The target is a STAS domain-containing protein from Actinomycetes: MTIAITTFDCGGARIRAHCRHLATVVSIWGEIDSDNVERVGEYLRRFILGNSPVVLDMSGVTEFTLAGVPLLSMFDDGCNAAGVEWTLVPSEAVSAMVGDVFPANHSVHEALRDLADAIDNRRQLVLPLIKKSA

The starting binder is an antibody Fv, with VH and VL each numbered sequentially: VH: EVQLVESGGGLVQPGGSLRLSCAASGYNFIYDYIHWVRQAPGKGLEWIGGILPSIGFTIFSPKFKGRFTISADTSKNTAYLQMNSLRAEDTAVYYCAREPDRGDLDYWGQGTLVTVSS VL: DIQMTQSPSSLSASVGDRVTITCRASSSVSSIYVHWYQQKPGKAPKLLIYSNSNLGSGVPSRFSGSRSGTDFTLTISSLQPEDFATYYCQQDSTRVTFGQGTKVEIK

Predicted starting complex, target first:
């Protein structure tokens, strides 16, 4: 099934989400600044309410101002409270601002591979318990 | 009603240290930056740095990095400016101000005077 | 780091005059937004304009802000007695930077 994915415009930023088996990949391009950060945050919140892990792909973010740091902090807190795993794929602009504050991957490919490995490890821990109780 | 109240200013000798406090109320303290801005007598506004209390993220004007540090205690809704190796040119009124997600400094304290003289 | 060069440093004007104050940014990046503050002697600064052109809470409509390229402008359309003060611009990109200030004095 191919889901039609609409690009969401947030002033100087564009956002597109791709649902995958193991994660939702939320890609952002353009600018995150004090003009659009509230709208970006409102859109991202919907992926905290989902059950799937999130790869927040900010590799296309060319400008990232002070206002973006609270956005990521609120997203991280929301994900932790909801039990939603997430990881950041930063651009150079994002890395220059936040450094190592958030767990990050170099690419979406790396992020999805690491997530797949983590899920496989959890299944190995759970599967023996489930099969014994039958 | 957002309120910010600075305290801890006073007279200090050159080479001394002083810690200023900014007590905040009336909003969710942890997700808005608190900035420190100073103003020497008869001079303009000069940004020192800021903190995002939720994660302890700080950012500084290059001029002040190393001598001044900024911290926050989220249990007290209070930000701090630690000033070391003070000089006469650090004499100023020190303000704290809130930056919401709009990027402006919308609420300011009334300031606390720091005087560095022998 | 983005520097804000504010001009003029001072001006004298009469009640009713149109007053224009300019800040120039050292960079042309589109993510620069400028905020304007009014400060009276012995008081903390007060927000007038946020994000280039939006009026702060309770700010009279005679104040306006605009951007043209790297130039950001505060305009007072008809100066009132309470408007004699010092005005500052501030940008909010990766750091906070203030302009040097403009003192508006009674002629």
């Amino acid at each position: 099934m191919t889901i039609a994915i609409t690009t969401f415009d947030c002033g100087g930023a564009r956002i597109r989400a791709h649902c995958r088996h193991l994660a939702t990949v939320v890609s952002i391009w353009g600018e995150i600044d004090s003009d659009n950060v509230e709208r970006v945050g409102e859109y991202l919140r919907r992926f905290i309410l989902g059950n799937s892990p999130v790869v927040l792909d900010m590799s296309g973010v060319t400008e990232f101002t002070l206002a973006g740091v609270p956005l990521l902090s609120m997203f991280d807190d929301g994900c932790n409270a909801a039990g939603v795993e997430w990881t950041l794929v930063p651009s150079e602009a994002v890395s220059a601002m936040v450094g190592d504050v958030f767990p990050a991957n170099h690419s979406v490919h790396e992020a999805l591979r690491d997530l797949a490995d983590a899920i496989d490890n959890r299944r190995q821990l759970v599967l023996p318990l489930i099969k014994k109780s039958a | 009603e957002v309120q910010l109240v600075e305290s801890g200013g006073g007279l200090v000798q050159p080479g001394g240290s002083l810690r200023l406090s900014c007590a905040a109320s009336g909003y969710n303290f942890i997700y808005d930056y608190i900035h420190w801005v100073r103003q020497a007598p008869g001079k303009g506004l000069e940004w020192i740095g800021g903190i995002l209390p939720s994660i302890g993220f700080t950012i500084f004007s290059p001029k002040f990095k190393g001598r001044f540090t900024i911290s926050a205690d989220t249990s007290k809704n209070t930000a701090y400016l630690q000033m070391n190796s003070l000089r006469a040119e650090d004499t100023a009124v020190y303000y704290c101000a809130r930056e919401p997600d709009r990027g402006d400094l919308d609420y300011w304290g009334q300031g606390t005077l720091v005087t560095v003289s022998s | 780091d983005i520097q804000m060069t504010q001009s003029p440093s001072s001006l004298s004007a009469s009640v009713g005059d149109r007053v224009t104050i300019t800040c120039r940014a050292s960079s042309s990046v589109s993510s620069i937004y400028v905020h304007w503050y009014q400060q009276k002697p012995g008081k903390a600064p007060k927000l007038l304009i946020y994000s280039n052109s939006n009026l702060g809470s309770g700010v009279p409509s005679r104040f306006s802000g605009s951007r043209s390229g790297t130039d950001f402008t505060l305009t007072i359309s008809s100066l009132q007695p309470e408007d004699f003060a010092t005005y500052y611009c501030q940008q909010d990109s990766t750091r906070v930077t203030f302009g040097q200030g403009t003192k508006v004095e009674i002629k």

Nothing here is measured at the bench; every structure and every effect on binding is a model's prediction.

## Two tyrosines and an arginine

Once we change VH Tyr33 to Phe, VH Arg102 to Thr and VL Tyr33 to Phe, the predicted interaction weakens sharply. In the starting design, our parent sequence, VH Tyr33 hydrogen-bonds to the backbone of target Leu66, VH Arg102's backbone bonds to target Ser34, and VL Tyr33 rests against target Asp33 and Asp35. The variant cannot be placed reliably, so we cannot single out a cause.

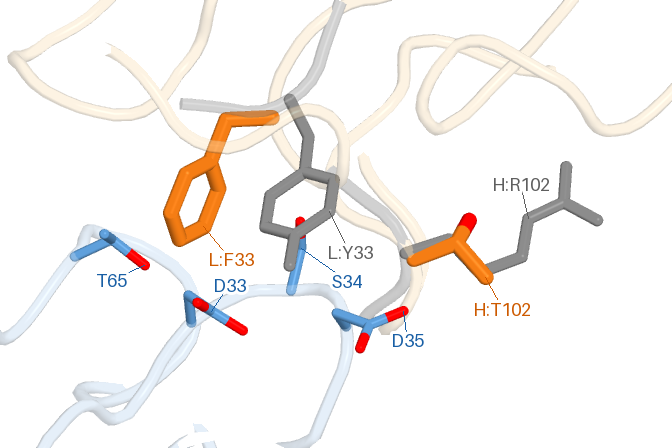
VL Tyr33 to Phe and VH Arg102 to Thr, overlaid on the parent's pose near target Asp33, Ser34 and Asp35, with old side chains gray, new ones orange and target residues blue. The close-ups each come from a single predicted structure, whose polar contacts are dashed; the text goes by what most predictions agree on, which may be fewer bonds.

## VL position 29

VL Val29 to Ser, in CDR-L1, is predicted to favor binding. Valine only grazes target Glu63, while serine hydrogen-bonds to it, and a hydroxyl plausibly suits that carboxylate better. Nearby, VL Ser31 trades its backbone bond to Glu63 for a bond to target Asp33. This becomes the parent sequence.

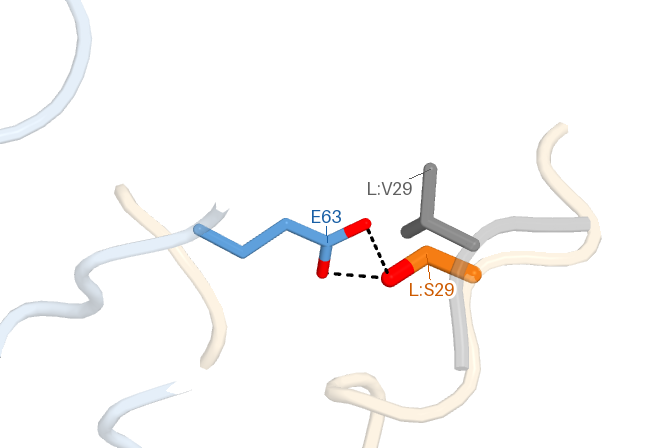
VL Val29 to Ser beside target Glu63.

## VH 31 and VL 30

Versus the parent sequence, the variant with VH Tyr31 to Ile and VL Ser30 to Arg is predicted to be a far weaker binder. The tyrosine, in CDR-H1, lies against target Met74 and Asp77 and hydrogen-bonds to the aspartate, which isoleucine cannot do. The serine only skims target Glu31 and Asp33. With no dependable structure, either edit could be responsible.

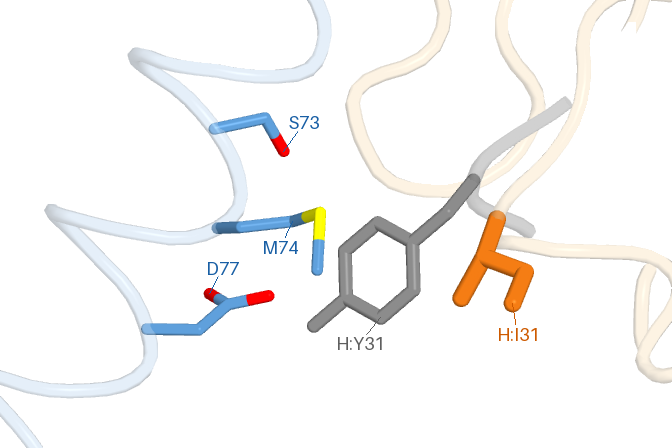
VH Tyr31 to Ile, overlaid on the parent's pose near target Met74 and Asp77.

## Aromatic rings in VL

With VL Tyr33 to Phe and VL Ser93 to Tyr, the modelled interaction strengthens. Position 93, in CDR-L3, keeps its backbone bond to target Leu66, and now also covers target Glu63 and Thr65 and hydrogen-bonds to Glu63. VL Ser31 loses its own bond to that glutamate. VL Phe33 contacts target Asp33 as well as Asp35. Tyr93 looks the likelier contributor, but both edits enter the parent sequence together.

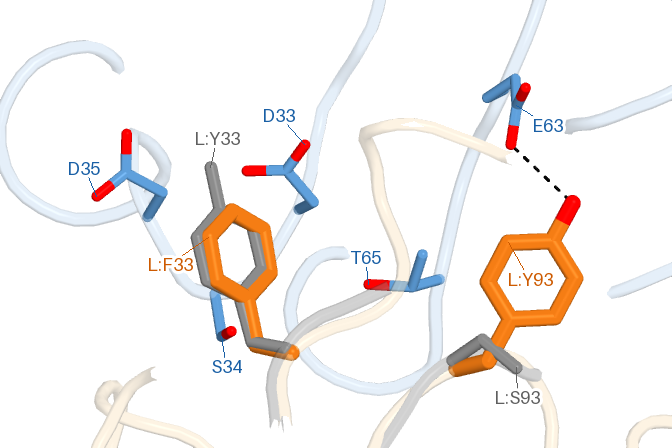
VL Ser93 to Tyr and VL Tyr33 to Phe, with target Asp33, Asp35, Glu63 and Thr65.

## Glycine, threonine and lysine

Together, VH Ser54 to Gly, VL Ser29 to Thr and VL Arg95 to Lys disfavor predicted binding. Glycine gives up serine's hydrogen bond to target Ser73, and neighboring VH Ile55 loses contact with target Phe102. Threonine preserves the bond to target Glu63, and lysine, like arginine, hardly reaches target Leu66. Suspicion falls on the glycine, and we keep the parent sequence.

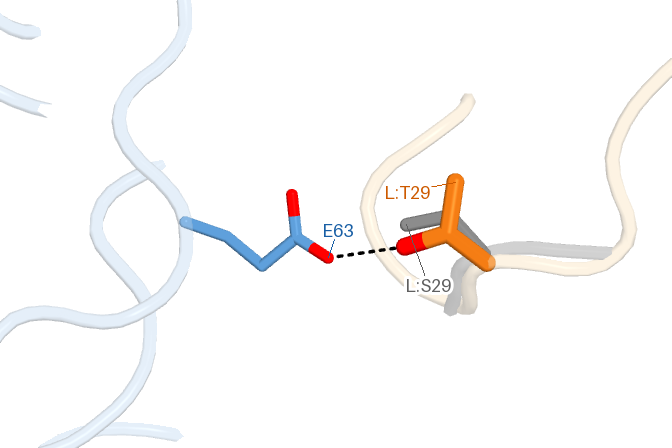
VL Ser29 to Thr beside target Glu63.

## Back to VH 31 and VL 30

The variant with VH Tyr31 to Leu and VL Ser30 to Thr is expected to bind far more weakly than the parent sequence. Again, no trustworthy pose emerges. The VL edit is mild and sits at a marginal contact, so I suspect the loss of tyrosine's ring and hydroxyl at target Met74 and Asp77, although that edit is not isolated.

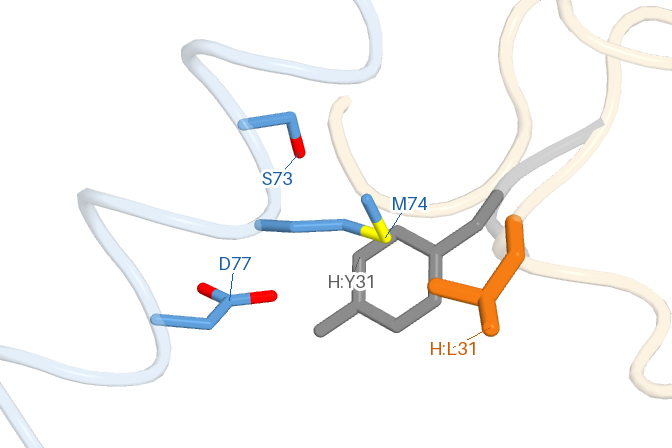
VH Tyr31 to Leu, overlaid on the parent's pose near target Met74 and Asp77.

## VL position 94

Once VL Thr94 to Ser is introduced, the computed interaction weakens. Threonine sits against target Met97, whereas serine only brushes Met97 and Leu66. The missing methyl group probably supplies useful nonpolar contact, so threonine stays.

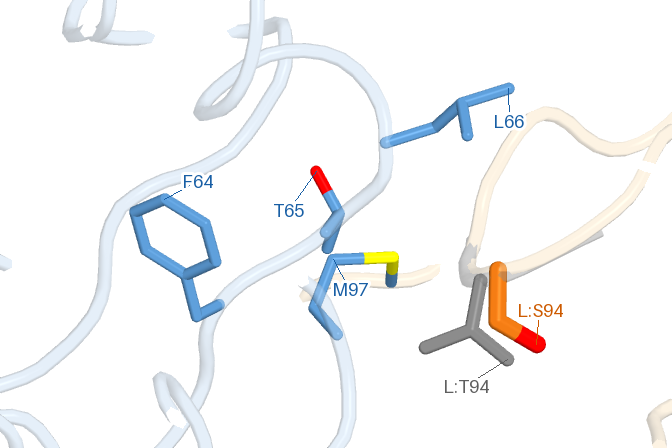
VL Thr94 to Ser near target Leu66 and Met97.

## Edits across both chains

The combination of VH Glu99 to Met, VL Phe33 to Tyr and VL Arg95 to Lys is predicted to favor binding. In CDR-H3, glutamate scarcely meets target Leu66, but methionine settles against it, a sensible pairing of nonpolar side chains. The restored VL Tyr33 still contacts target Asp33 and Asp35, and VL Lys95 remains peripheral. Methionine is the likeliest explanation, and all three edits join the parent sequence.

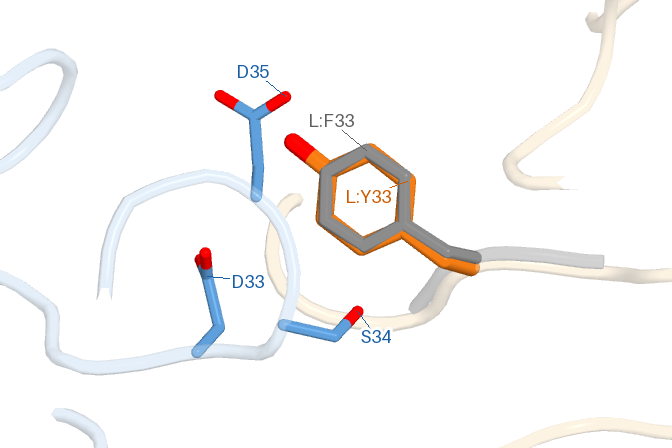
VL Phe33 to Tyr beside target Asp33, Ser34 and Asp35.

## VH 101 and VL 93

With VH Asp101 to Arg and VL Tyr93 to Ala, we predict about as good a binder as the parent sequence. Arginine keeps aspartate's contact with target Val37, reaches target Pro70 and forms a salt bridge with target Glu38. Alanine retains the backbone bond to target Leu66 but gives up target Glu63 and Thr65, while VL Ser31 regains its Glu63 bond. Gains and losses may cancel, and neither edit is kept.

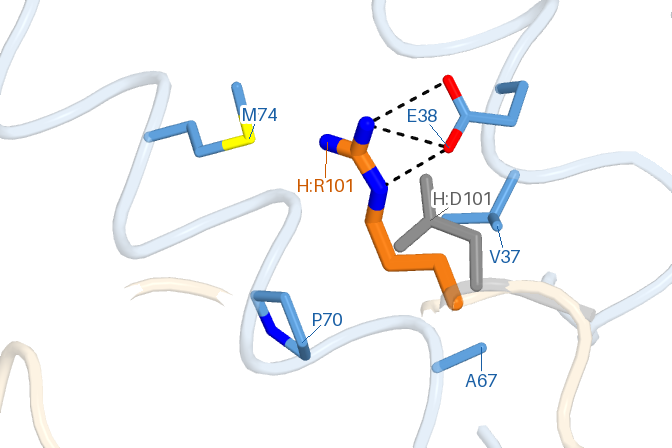
VH Asp101 to Arg near target Val37, Glu38 and Pro70.

## CDR-H1 and CDR-H2

After VH Tyr33 to Phe, VH Leu52 to Arg and VH Ser54 to His, the modelled interaction weakens. Phenylalanine loses the bond to target Leu66 and contacts target Val69 instead of Leu66 and Pro70. Arginine keeps leucine's contact with Pro70 but loses Val69. Histidine bonds to target Asp77 rather than Ser73, and VH Tyr31 loses its hold on Asp77. A charge beside this nonpolar patch may be costly, but the causes are entangled. The parent sequence stands.

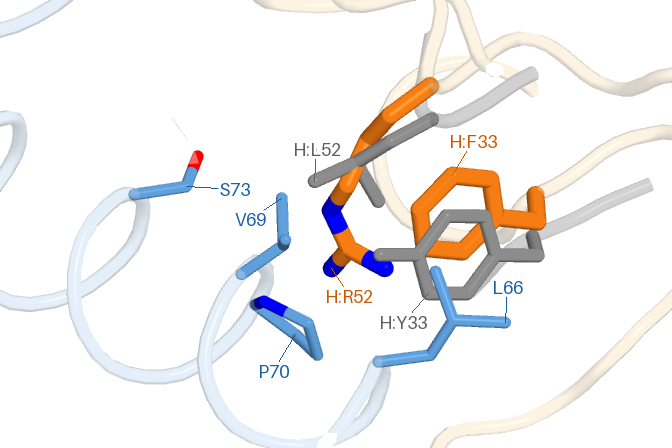
VH Tyr33 to Phe and VH Leu52 to Arg near target Leu66, Val69 and Pro70.

## Hydroxyls at VH 57 and VL 33

VH Phe57 to Tyr with VL Tyr33 to Phe has a roughly neutral influence on predicted binding. VH Tyr57 still lies against target Val69 and Met97 and adds a hydrogen bond to the Met97 backbone. Either ring at VL 33 meets target Asp33 and Asp35. The rings seem to matter more than their hydroxyls, and we keep the parent sequence.

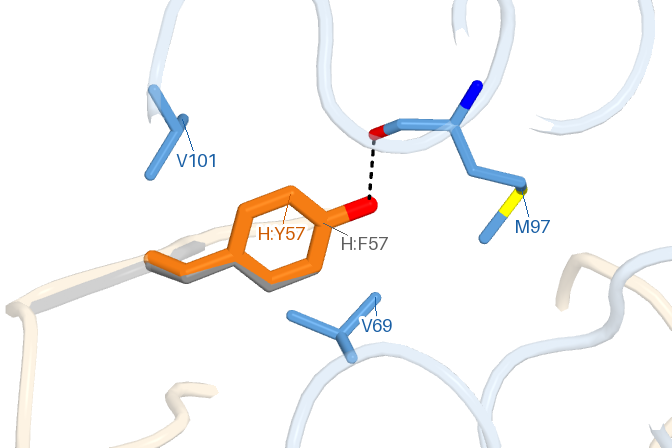
VH Phe57 to Tyr near target Val69, Met97 and Val101.

## VL 29 and 94

Versus the parent sequence, the variant with VL Ser29 to Asn and VL Thr94 to Tyr is predicted to bind far more weakly. Asparagine loses serine's hydrogen bond to target Glu63, while tyrosine, like threonine, contacts target Met97. The ring may be too bulky here, but the contacts alone do not explain so large a drop.

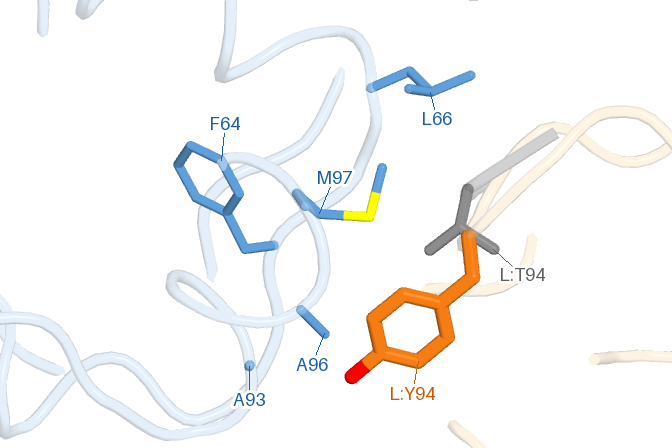
VL Thr94 to Tyr near target Leu66 and Met97.

## A proline in CDR-H3

Once we introduce VH Tyr33 to Phe, VH Asp101 to Pro and VL Thr94 to Ser, the predicted interaction persists about unaltered. Phenylalanine loses the hydrogen bond but covers target Leu66, Val69 and Pro70, so that hydroxyl appears dispensable here. Proline contacts target Glu38 instead of Val37, and serine loosens the contact with target Met97. Since the serine edit is unfavorable alone, another edit may compensate. None is kept.

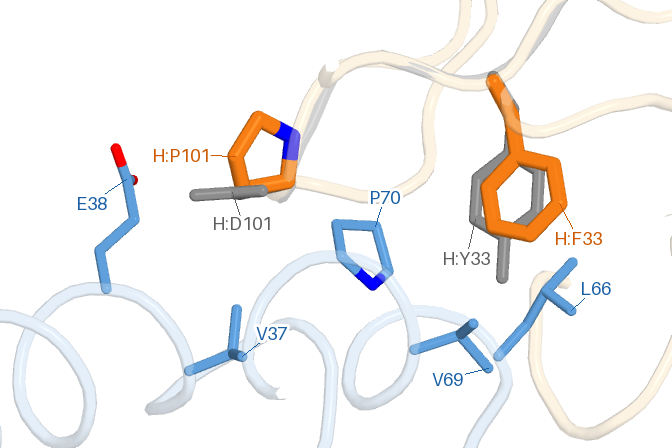
VH Tyr33 to Phe and VH Asp101 to Pro near target Glu38, Leu66, Val69 and Pro70.

## VH position 101

VH Asp101 to Leu is about neutral for computed binding. Leucine extends the contact from target Val37 to Glu38, Pro70 and Met74, but VH Arg102 loses its backbone bond to target Ser34. That loss may offset the added surface, and aspartate stays.

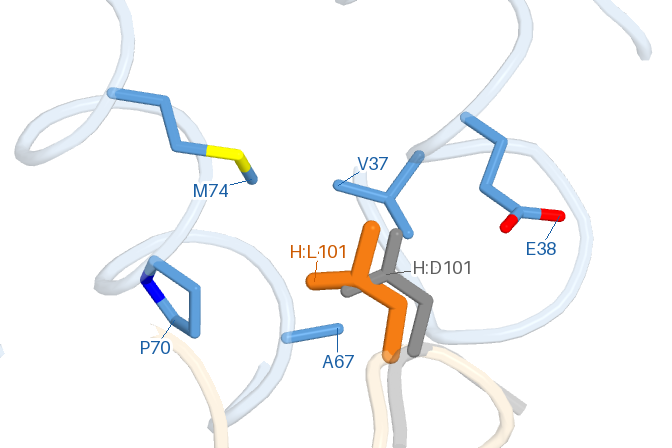
VH Asp101 to Leu among target Val37, Glu38, Pro70 and Met74.

## The two CDR3 loops

The variant with VH Met99 to Gln, VH Asp101 to Pro and VL Thr94 to Ser is predicted to match the parent sequence roughly. Glutamine draws back from target Leu66, proline shifts to target Glu38, serine eases off target Met97, and VH Arg102 loses its bond to target Ser34. The contacts do not explain the tie, though proline may again compensate. The parent sequence is unchanged.

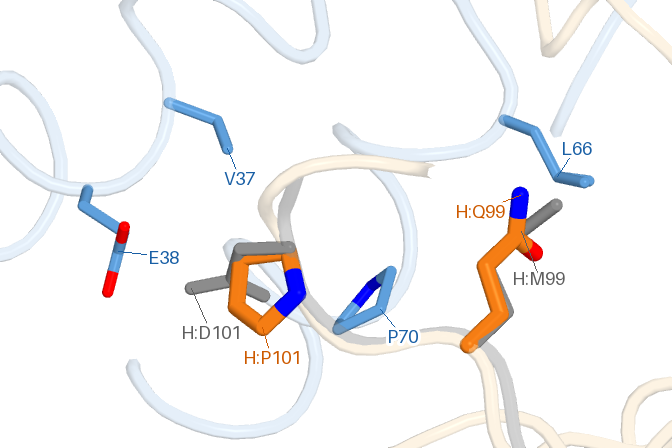
VH Asp101 to Pro and VH Met99 to Gln near target Val37, Glu38 and Leu66.

## VH 33 and VL 31

With VH Tyr33 to Trp and VL Ser31 to Ala, the modelled interaction stays about the same. Tryptophan preserves the bond to target Leu66 and adds contact with target Val69. Alanine still touches target Asp33 and Glu63 but loses the Asp33 bond. Elsewhere, VL Ser30 bonds to target Glu31, and VH Phe57 reaches target Val98 and Val101. These exchanges may balance, and neither edit is kept.

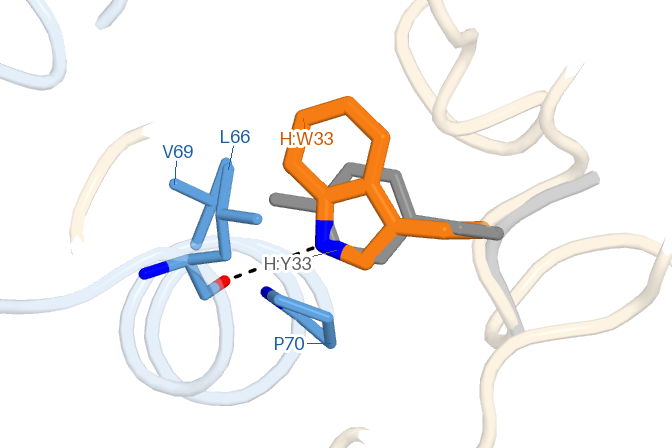
VH Tyr33 to Trp near target Leu66, Val69 and Pro70.

## What this target wants

The best design carries VH Glu99 to Met, VL Val29 to Ser, VL Ser93 to Tyr and VL Arg95 to Lys. Its interface is confidently modelled, and it is predicted to bind far better than the starting design.

Its sequence is: VH: EVQLVESGGGLVQPGGSLRLSCAASGYNFIYDYIHWVRQAPGKGLEWIGGILPSIGFTIFSPKFKGRFTISADTSKNTAYLQMNSLRAEDTAVYYCARMPDRGDLDYWGQGTLVTVSS VL: DIQMTQSPSSLSASVGDRVTITCRASSSSSSIYVHWYQQKPGKAPKLLIYSNSNLGSGVPSRFSGSRSGTDFTLTISSLQPEDFATYYCQQDYTKVTFGQGTKVEIK

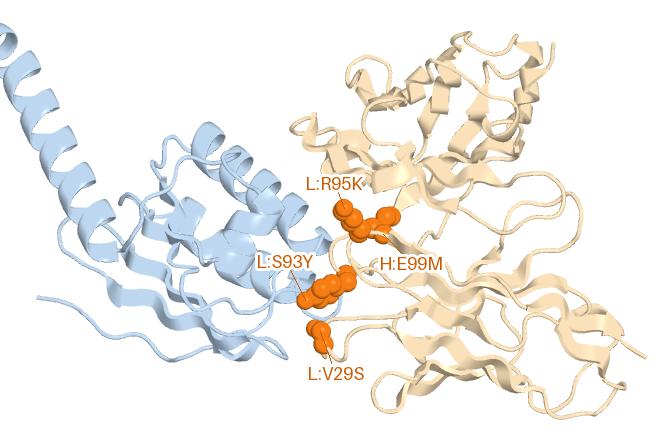
The whole final complex, with the target pale blue, the binder pale orange and side chains that differ from the start as orange spheres.

The predictions favor nonpolar cover for target Leu66, Val69, Pro70 and Met97: aromatic rings at VH 33 and 57, leucine at VH 52, probably methionine at VH 99, and threonine at VL 94. Around that patch they favor hydroxyls, with VL Ser29 and Tyr93 meeting target Glu63, VH Tyr31 meeting target Asp77, and VH Ser54 meeting target Ser73. Either tyrosine or phenylalanine serves at VL 33, and VH 101 tolerates varied side chains without a clear gain.

They argue against trimming VL Thr94 to serine on its own. On the less certain evidence of combined edits, they also discourage aliphatic residues at VH 31, arginine at VH 52, giving up the hydroxyl at VH 54 or VL 29, and a large ring at VL 94.